Engineer: How can a nanobody cover a site that mixes exposed hydrophobic side chains, charged groups and strand backbone in need of hydrogen-bond partners? The target is a peptidase A2 domain-containing protein from a Verrucomicrobiota bacterium.

Target sequence: MPNPLHREENGALTVPCSIRDQSARLLVDTGAFVTSFHEALFKSLGIASEPTRVSAHFASGMAKHISAAQINDLKIGDFKVPPEKFGVTALPDFALRQGSTRISGILGMDTLYICHAIIDLDNMNLFLK

Starting nanobody: QVQLQESGGGLVQAGDSLRLSCAASGRTFAYNLMGWFRQAPGKEREFVAASGDFTLLLDSVKGRFTISRNNAKNTVYLQMNSLKPEDTAVYYCVAIVAKPDDDNDGIILLVYWGQGTQVTVSS

Structure prediction before any mutation:
């Protein structure tokens, strides 16, 4: 199912998503092992998370603990993502800012692989199934 | 096809160091995510470290293990210092690569696992 990609001014690829009908935008990042949402989004939605045994180490030198949350109603564009646990962390501001766009999370390889993603840069589409 | 070959495992004593290597051979791809999982006897496979746009690291190995990468050689390394008996496991390399899809103009994602290398840390 095709979902429109948007190329930001800094070259980043983003895609629309929704959780509990709240619209957001994710960075499509083939350089990220795990899908992670910025914790402020989940706090505003009242979604509980639990600590994991894993931390993310950013180029800034910052380390942030990754929590996990069960999400049953994630949609990327019109595609319904299977219910799964996703990462939750305090993303640093440089990660949240993609050109003039603020993202709410990073769509990583775990989700892209499970959803059999095809990234079509010629037509700017993300195919999921 | 991509093939992963781990090396550098062995039997060591607590407090020793080991450096694991994982070389990817076959086709060269523009995007490689590489990382390490481990599996101790009778336990489920556990994530250890991943090298990408940011580094993911299991908290229990923080300060002891360091992941690094040589992209020219398609090789990822796991430097394991201050080893403990709890680190005893088979260590598996994983690579996730983006490959052009011959049937369309898109890029598909493929996951490859190594055969594993045994690390045994005695008292």
């Amino acid at each position: 199912m095709p979902n429109p990609l948007h190329r930001e001014e800094n070259g980043a690829l983003t895609v629309p998503c929704s959780i509990r009908d709240q619209s957001a935008r994710l960075l499509v990042d083939t350089g990220a092992f795990v899908t992670s949402f910025h914790e402020a989004l989940f706090k505003s939605l009242g979604i509980a998370s639990e600590p994991t045994r894993v931390s993310a180490h950013f180029a800034s030198g910052m380390a942030k603990h990754i929590s996990a949350a069960q999400i049953n109603d994630l949609k990327i564009g019109d595609f319904k993502v299977p219910p799964e646990k996703f990462g939750v962390t305090a993303l640093p501001d440089f990660a949240l800012r993609q050109g003039s766009t603020r993202i709410s999370g990073i769509l990583g390889m775990d989700t892209l692989y499970i959803c059999h993603a095809i990234i079509d840069l010629d037509n700017m589409n993300l195919f999921l199934k | 096809q991509v093939q992963l070959q781990e090396s550098g495992g062995g039997l060591v004593q607590a407090g020793d160091s080991l450096r694991l290597s994982c070389a990817a051979s076959g086709r060269t791809f523009a995007y490689n995510l590489m990382g390490w999982f481990r599996q101790a006897p009778g336990k489920e496979r556990e994530f250890v470290a991943a090298s990408g746009d940011f580094t993911l690291l299991l908290d229990s190995v923080k300060g002891r293990f360091t992941i690094s990468r040589n992209n020219a050689k398609n090789t990822v390394y796991l430097q394991m210092n201050s080893l403990k008996p709890e680190d005893t496991a088979v260590y598996y390399c994983v690579a996730i690569v983006a490959k052009p899809d011959d049937d369309n103009d898109g890029i598909i994602l493929l996951v490859y696992w190594g055969q594993g290398t045994q690390v045994t840390v005695s008292s």

Analyst: It has to match both shape and polarity, since burying an unpaired polar group costs energy. Every structure and binding outcome here is computed, with nothing measured. Numbering runs sequentially along each chain, without an antibody scheme.

Engineer: Substitutions always refer to the binder. What does F54N in CDR2 do?

Analyst: Predicted affinity decreases sharply. Binder F54 rests against target A32, A56, F58 and I106, and with asparagine there is no reliable pose. A small amide probably cannot replace the ring on this hydrophobic patch.

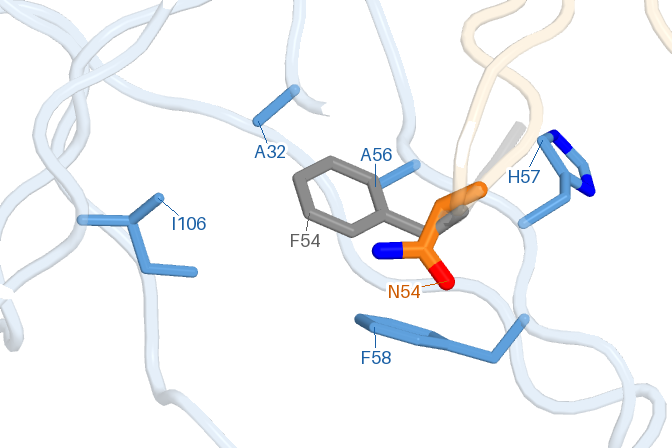
Binder F54N near target A32, A56, F58 and I106, with the old side chain gray, the new one orange and target residues blue. In every panel, a dashed line is a polar contact in that particular model; the discussion ignores those that don't recur across predictions.

Engineer: What about L56Q+L58I in CDR2, together with V94T in CDR3?

Analyst: That design is predicted to bind far worse. Originally, binder L56 meets target V34 and A56, binder L58 meets target R53, and binder V94 meets target F33. The complex becomes uncertain, perhaps because two nonpolar contacts turn polar, but no single substitution can be blamed.

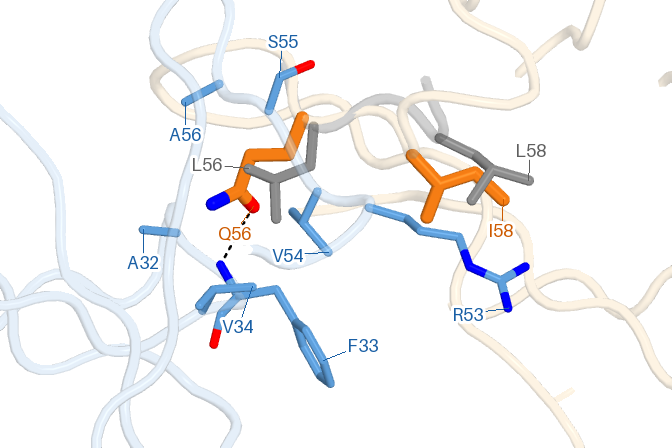
Binder L56Q+L58I with target V34, R53 and A56.

Engineer: And D101Y in CDR3?

Analyst: Predicted affinity is essentially unchanged. The aspartate has no stable partner, while tyrosine reaches target I118. That added contact brings no evident benefit, so the starting design remains the current lead.

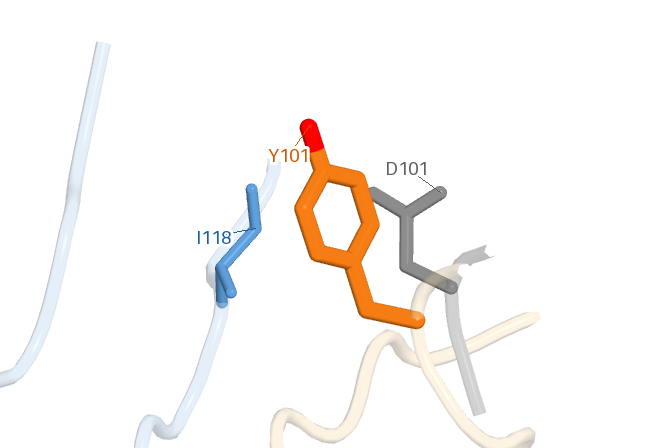
Binder D101Y beside target I118.

Engineer: How does M34S in CDR1 fare?

Analyst: It is superior by the score and becomes the current lead. Methionine and serine both only graze target F33, while binder N104 gains contact with target I118. The effect may be indirect, as the local contacts don't explain it.

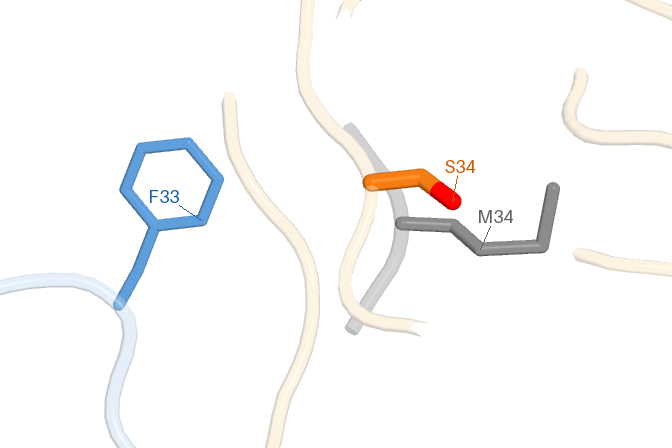
Binder M34S near target F33.

Engineer: With S34 carried forward, what does D59P in CDR2 do?

Analyst: It is predicted to impair binding severely. Binder D59 lies against target R53 and V54, forms a backbone hydrogen bond with that arginine, and hydrogen-bonds to target S55. Proline lacks both the carboxylate and the backbone NH, which may be why no convincing pose emerges.

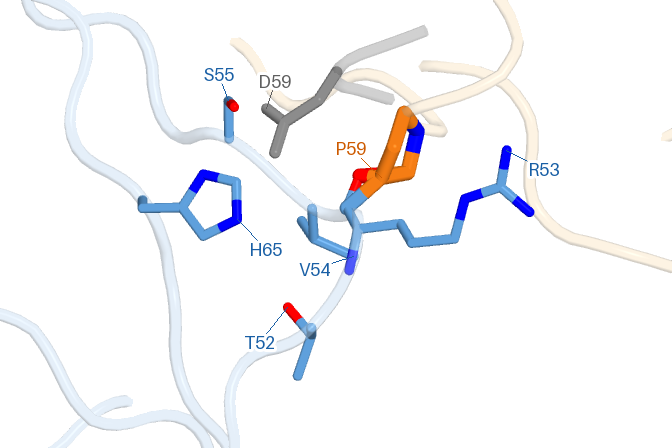
Binder D59P with target R53, V54 and S55.

Engineer: What about A50L, also in CDR2?

Analyst: The design is inferior by the score. Leucine touches target F33 just as alanine does, but binder N104 loses target I118. The extra bulk may shift the fit around the ring.

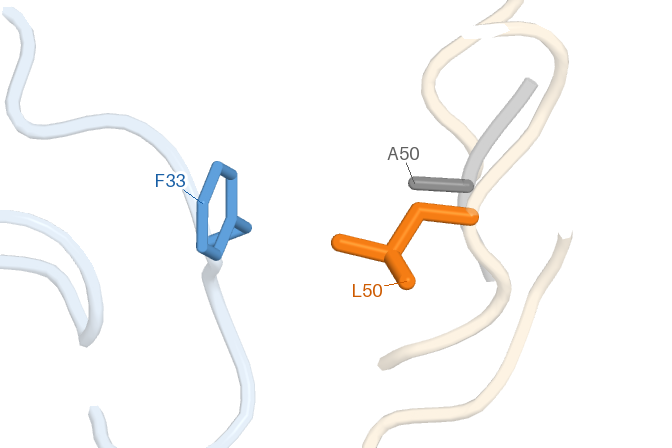
Binder A50L beside target F33.

Engineer: What happens with D59I?

Analyst: Predicted affinity decreases. Isoleucine keeps the backbone bond to target R53 and touches target R53, V54 and H65. Binder L56 also reaches target V54, while binder N104 leaves target I118. The hydrogen bonds to target S55 vanish, and added packing apparently doesn't repay them.

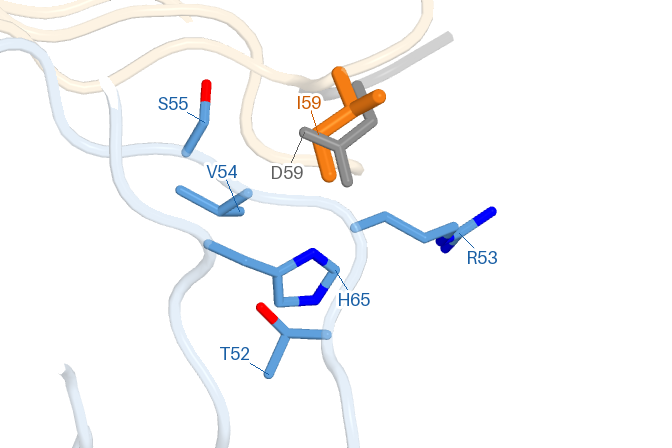
Binder D59I with target R53, V54, S55 and H65.

Engineer: And L56N?

Analyst: It is predicted to bind much worse. Leucine covers target V34 and A56, whereas asparagine gives no dependable pose. Placing an amide against these nonpolar side chains probably costs hydration without offering a partner in return.

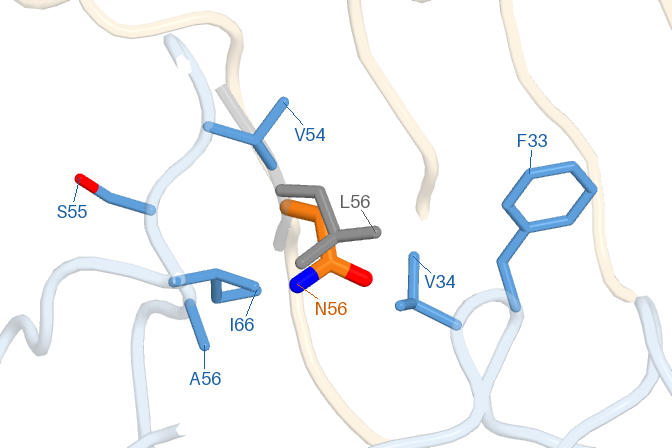
Binder L56N near target V34 and A56.

Engineer: How does L58P compare?

Analyst: It is far inferior by the score. Leucine lies along target R53, and with proline the binder cannot be placed with confidence. Its neighbors, binder L57 and D59, both bond to the target's backbone, so proline may distort that pairing as well as remove packing.

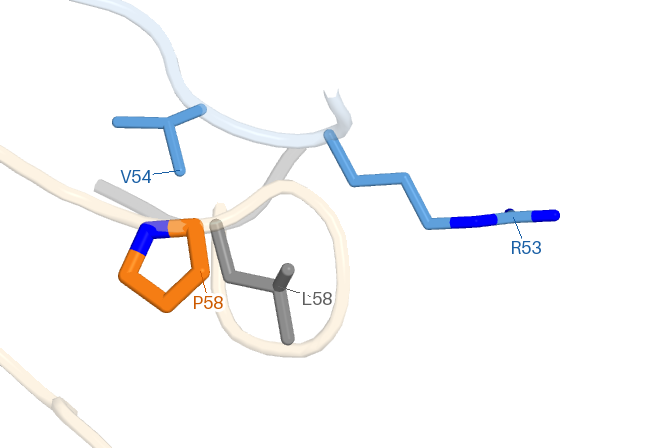
Binder L58P with target R53 and V54.

Engineer: What does L56P do?

Analyst: It is predicted to impair binding. Proline keeps leucine's contact with target V34 but loses target A56, and binder N104 parts from target I118. The penalty is milder than with asparagine, plausibly because proline is still nonpolar.

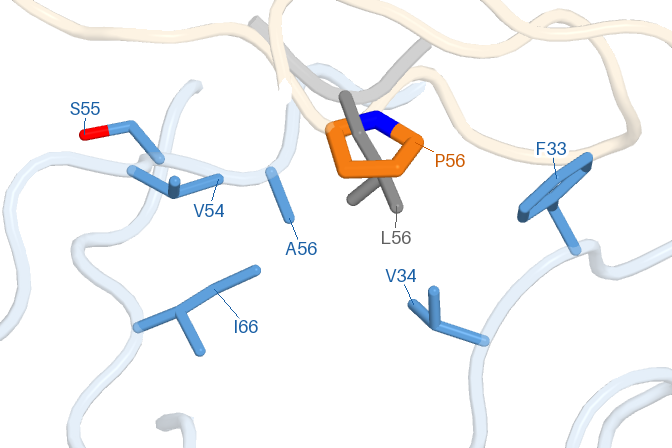
Binder L56P near target V34 and A56.

Engineer: And D59S?

Analyst: Predicted affinity decreases steeply. No trustworthy pose remains to replace aspartate's contacts with target R53, V54 and S55. Serine can hydrogen-bond, so polarity alone seems insufficient, and aspartate's reach or charge may matter.

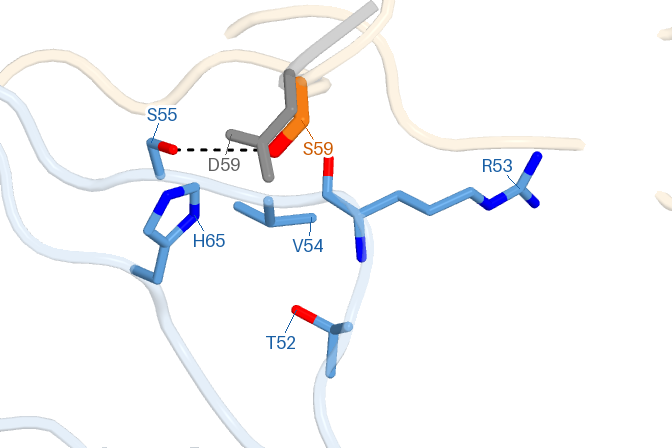
Binder D59S with target R53, V54 and S55.

Engineer: What about V111R in CDR3?

Analyst: This design is predicted to bind better and becomes the current lead. Arginine retains valine's contact with target Y113, and binder Y31 now touches target G31. A long chain ending in a flat cation can suit an aromatic ring, although that explanation is an inference.

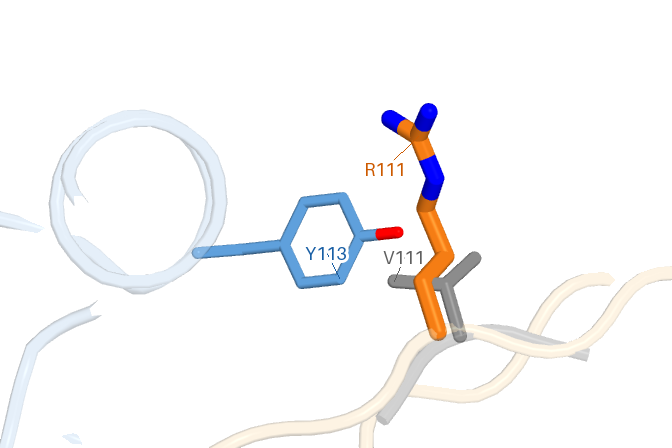
Binder V111R beside target Y113.

Engineer: With S34 and R111 in place, how does D59L fare?

Analyst: It is predicted to bind far worse. Leucine preserves the backbone bond to target R53 and the packing on target R53 and V54, which binder L56 now also touches. As with isoleucine, the bonds to target S55 disappear, though that doesn't explain why this drop is larger.

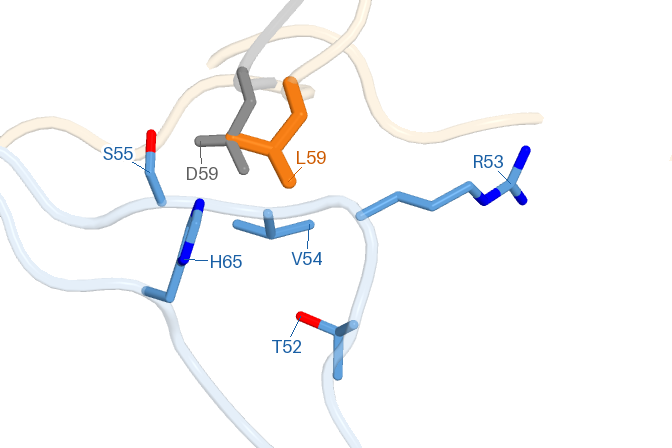
Binder D59L with target R53, V54 and S55.

Engineer: What does D53Q in CDR2 do?

Analyst: Predicted affinity decreases. Glutamine removes a like-charge pairing with target D29 and keeps the backbone bond to target G31, but no longer nestles against that glycine. Binder Y31 also loses target T30 and G31. The close fit may be worth more than relief from repulsion.

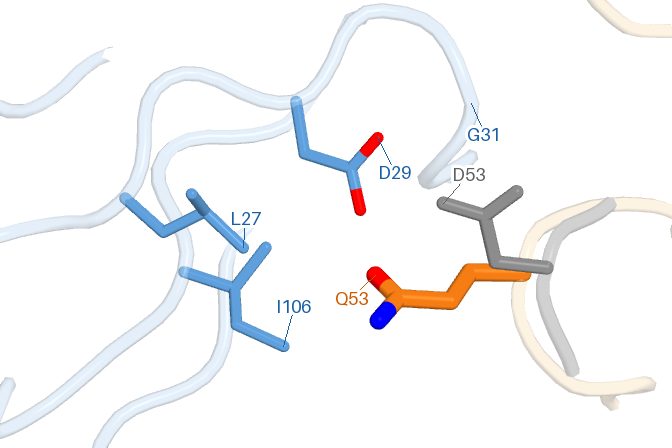
Binder D53Q near target D29 and G31.

Engineer: And D105N in CDR3?

Analyst: The design is about level by the score, so the current lead stays. Aspartate sits near the like charge of target D122, whereas asparagine touches it and forms a hydrogen bond. Binder Y31 loses target T30 and G31, which may offset the gain.

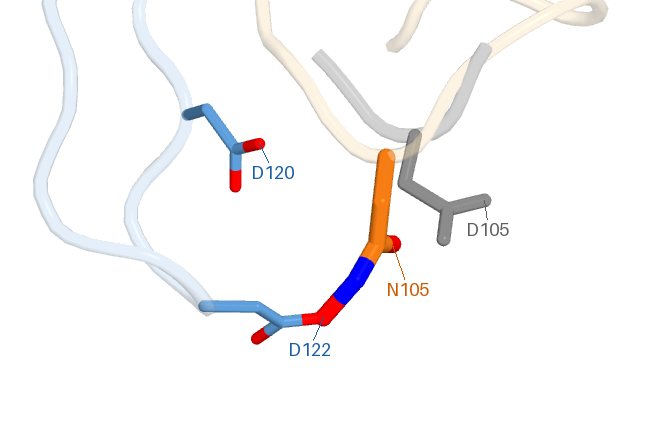
Binder D105N near target D120 and D122.

Engineer: What about L33I+G52R+I96S, across all three CDRs?

Analyst: The combination is predicted to impair binding greatly. Binder I33 keeps leucine's contacts with target G31, A32 and F33 but loses target M109, which binder S96 still touches as isoleucine did. Binder R52 presses on target G31, which glycine only brushed. Binder D53 loses its backbone bond and packing there, and binder F54 loses target I106. Arginine may crowd the loop, but its effect isn't isolated.

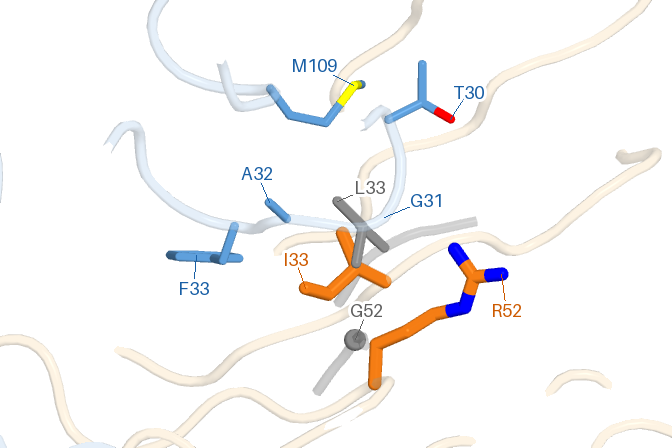
Binder L33I+G52R with target G31, A32, F33 and M109.

Engineer: And N32E+L33S in CDR1, together with I96F in CDR3?

Analyst: Predicted affinity increases, making this the current lead. Binder N32 had no lasting contact, while glutamate hydrogen-bonds to target T30 and touches target T30 and M109. Binder S33 keeps only target F33 of leucine's four partners. Binder F96 spans target F33, M109 and Y113, where isoleucine reached only the methionine. Meanwhile, binder Y31 loses target T30 and G31, and binder L109 loses target Y113. The small serine may make room for the ring, but credit belongs to the set.

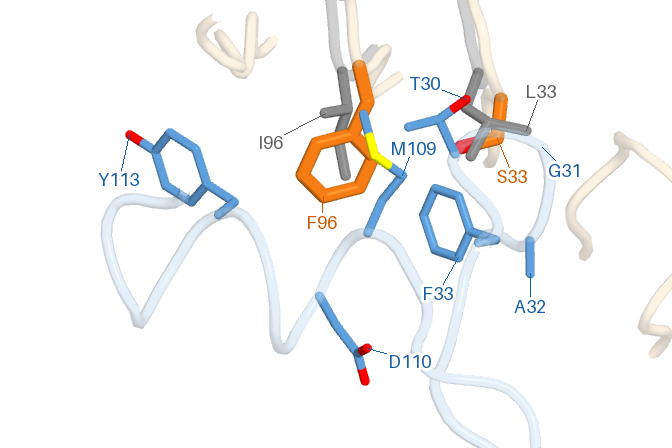
Binder L33S+I96F with target F33, M109 and Y113.

Engineer: Which design is best overall?

Analyst: The one carrying N32E+L33S+M34S+I96F+V111R. It is predicted to bind far better than the start, with a confidently modelled interface.

Final nanobody: QVQLQESGGGLVQAGDSLRLSCAASGRTFAYESSGWFRQAPGKEREFVAASGDFTLLLDSVKGRFTISRNNAKNTVYLQMNSLKPEDTAVYYCVAFVAKPDDDNDGIILLRYWGQGTQVTVSS

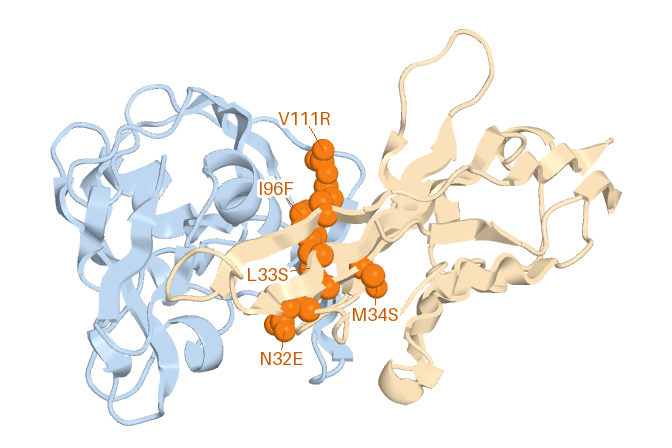
The whole final complex, with the target pale blue, the binder pale orange and side chains that differ from the start as orange spheres.

Engineer: What does this target want from a binder?

Analyst: The predictions favor backbone pairing supported by hydrophobic packing. Binder T55, L57 and D59 pair with target H57, S55 and R53, while binder D53 and I107 bond to the backbone of target G31 and I119. Alongside, binder F54 supplies a ring for target A56, F58 and I106, and leucines at binder 56 and 58 cover target V34 and R53. Aspartate is preferred at binder 59, where it hydrogen-bonds to target S55, and framework E46 forms a salt bridge with target R53.

Around target F33, M109 and Y113, the predictions favor small side chains at binder 34 and 50, arginine at 111, and E32, S33 and F96 as a group. They disfavor asparagine at binder 54 or 56, proline at 56, 58 or 59, and serine or branched hydrophobic residues at 59. Neither adding a contact nor removing a like-charge pair is enough in itself to raise predicted affinity.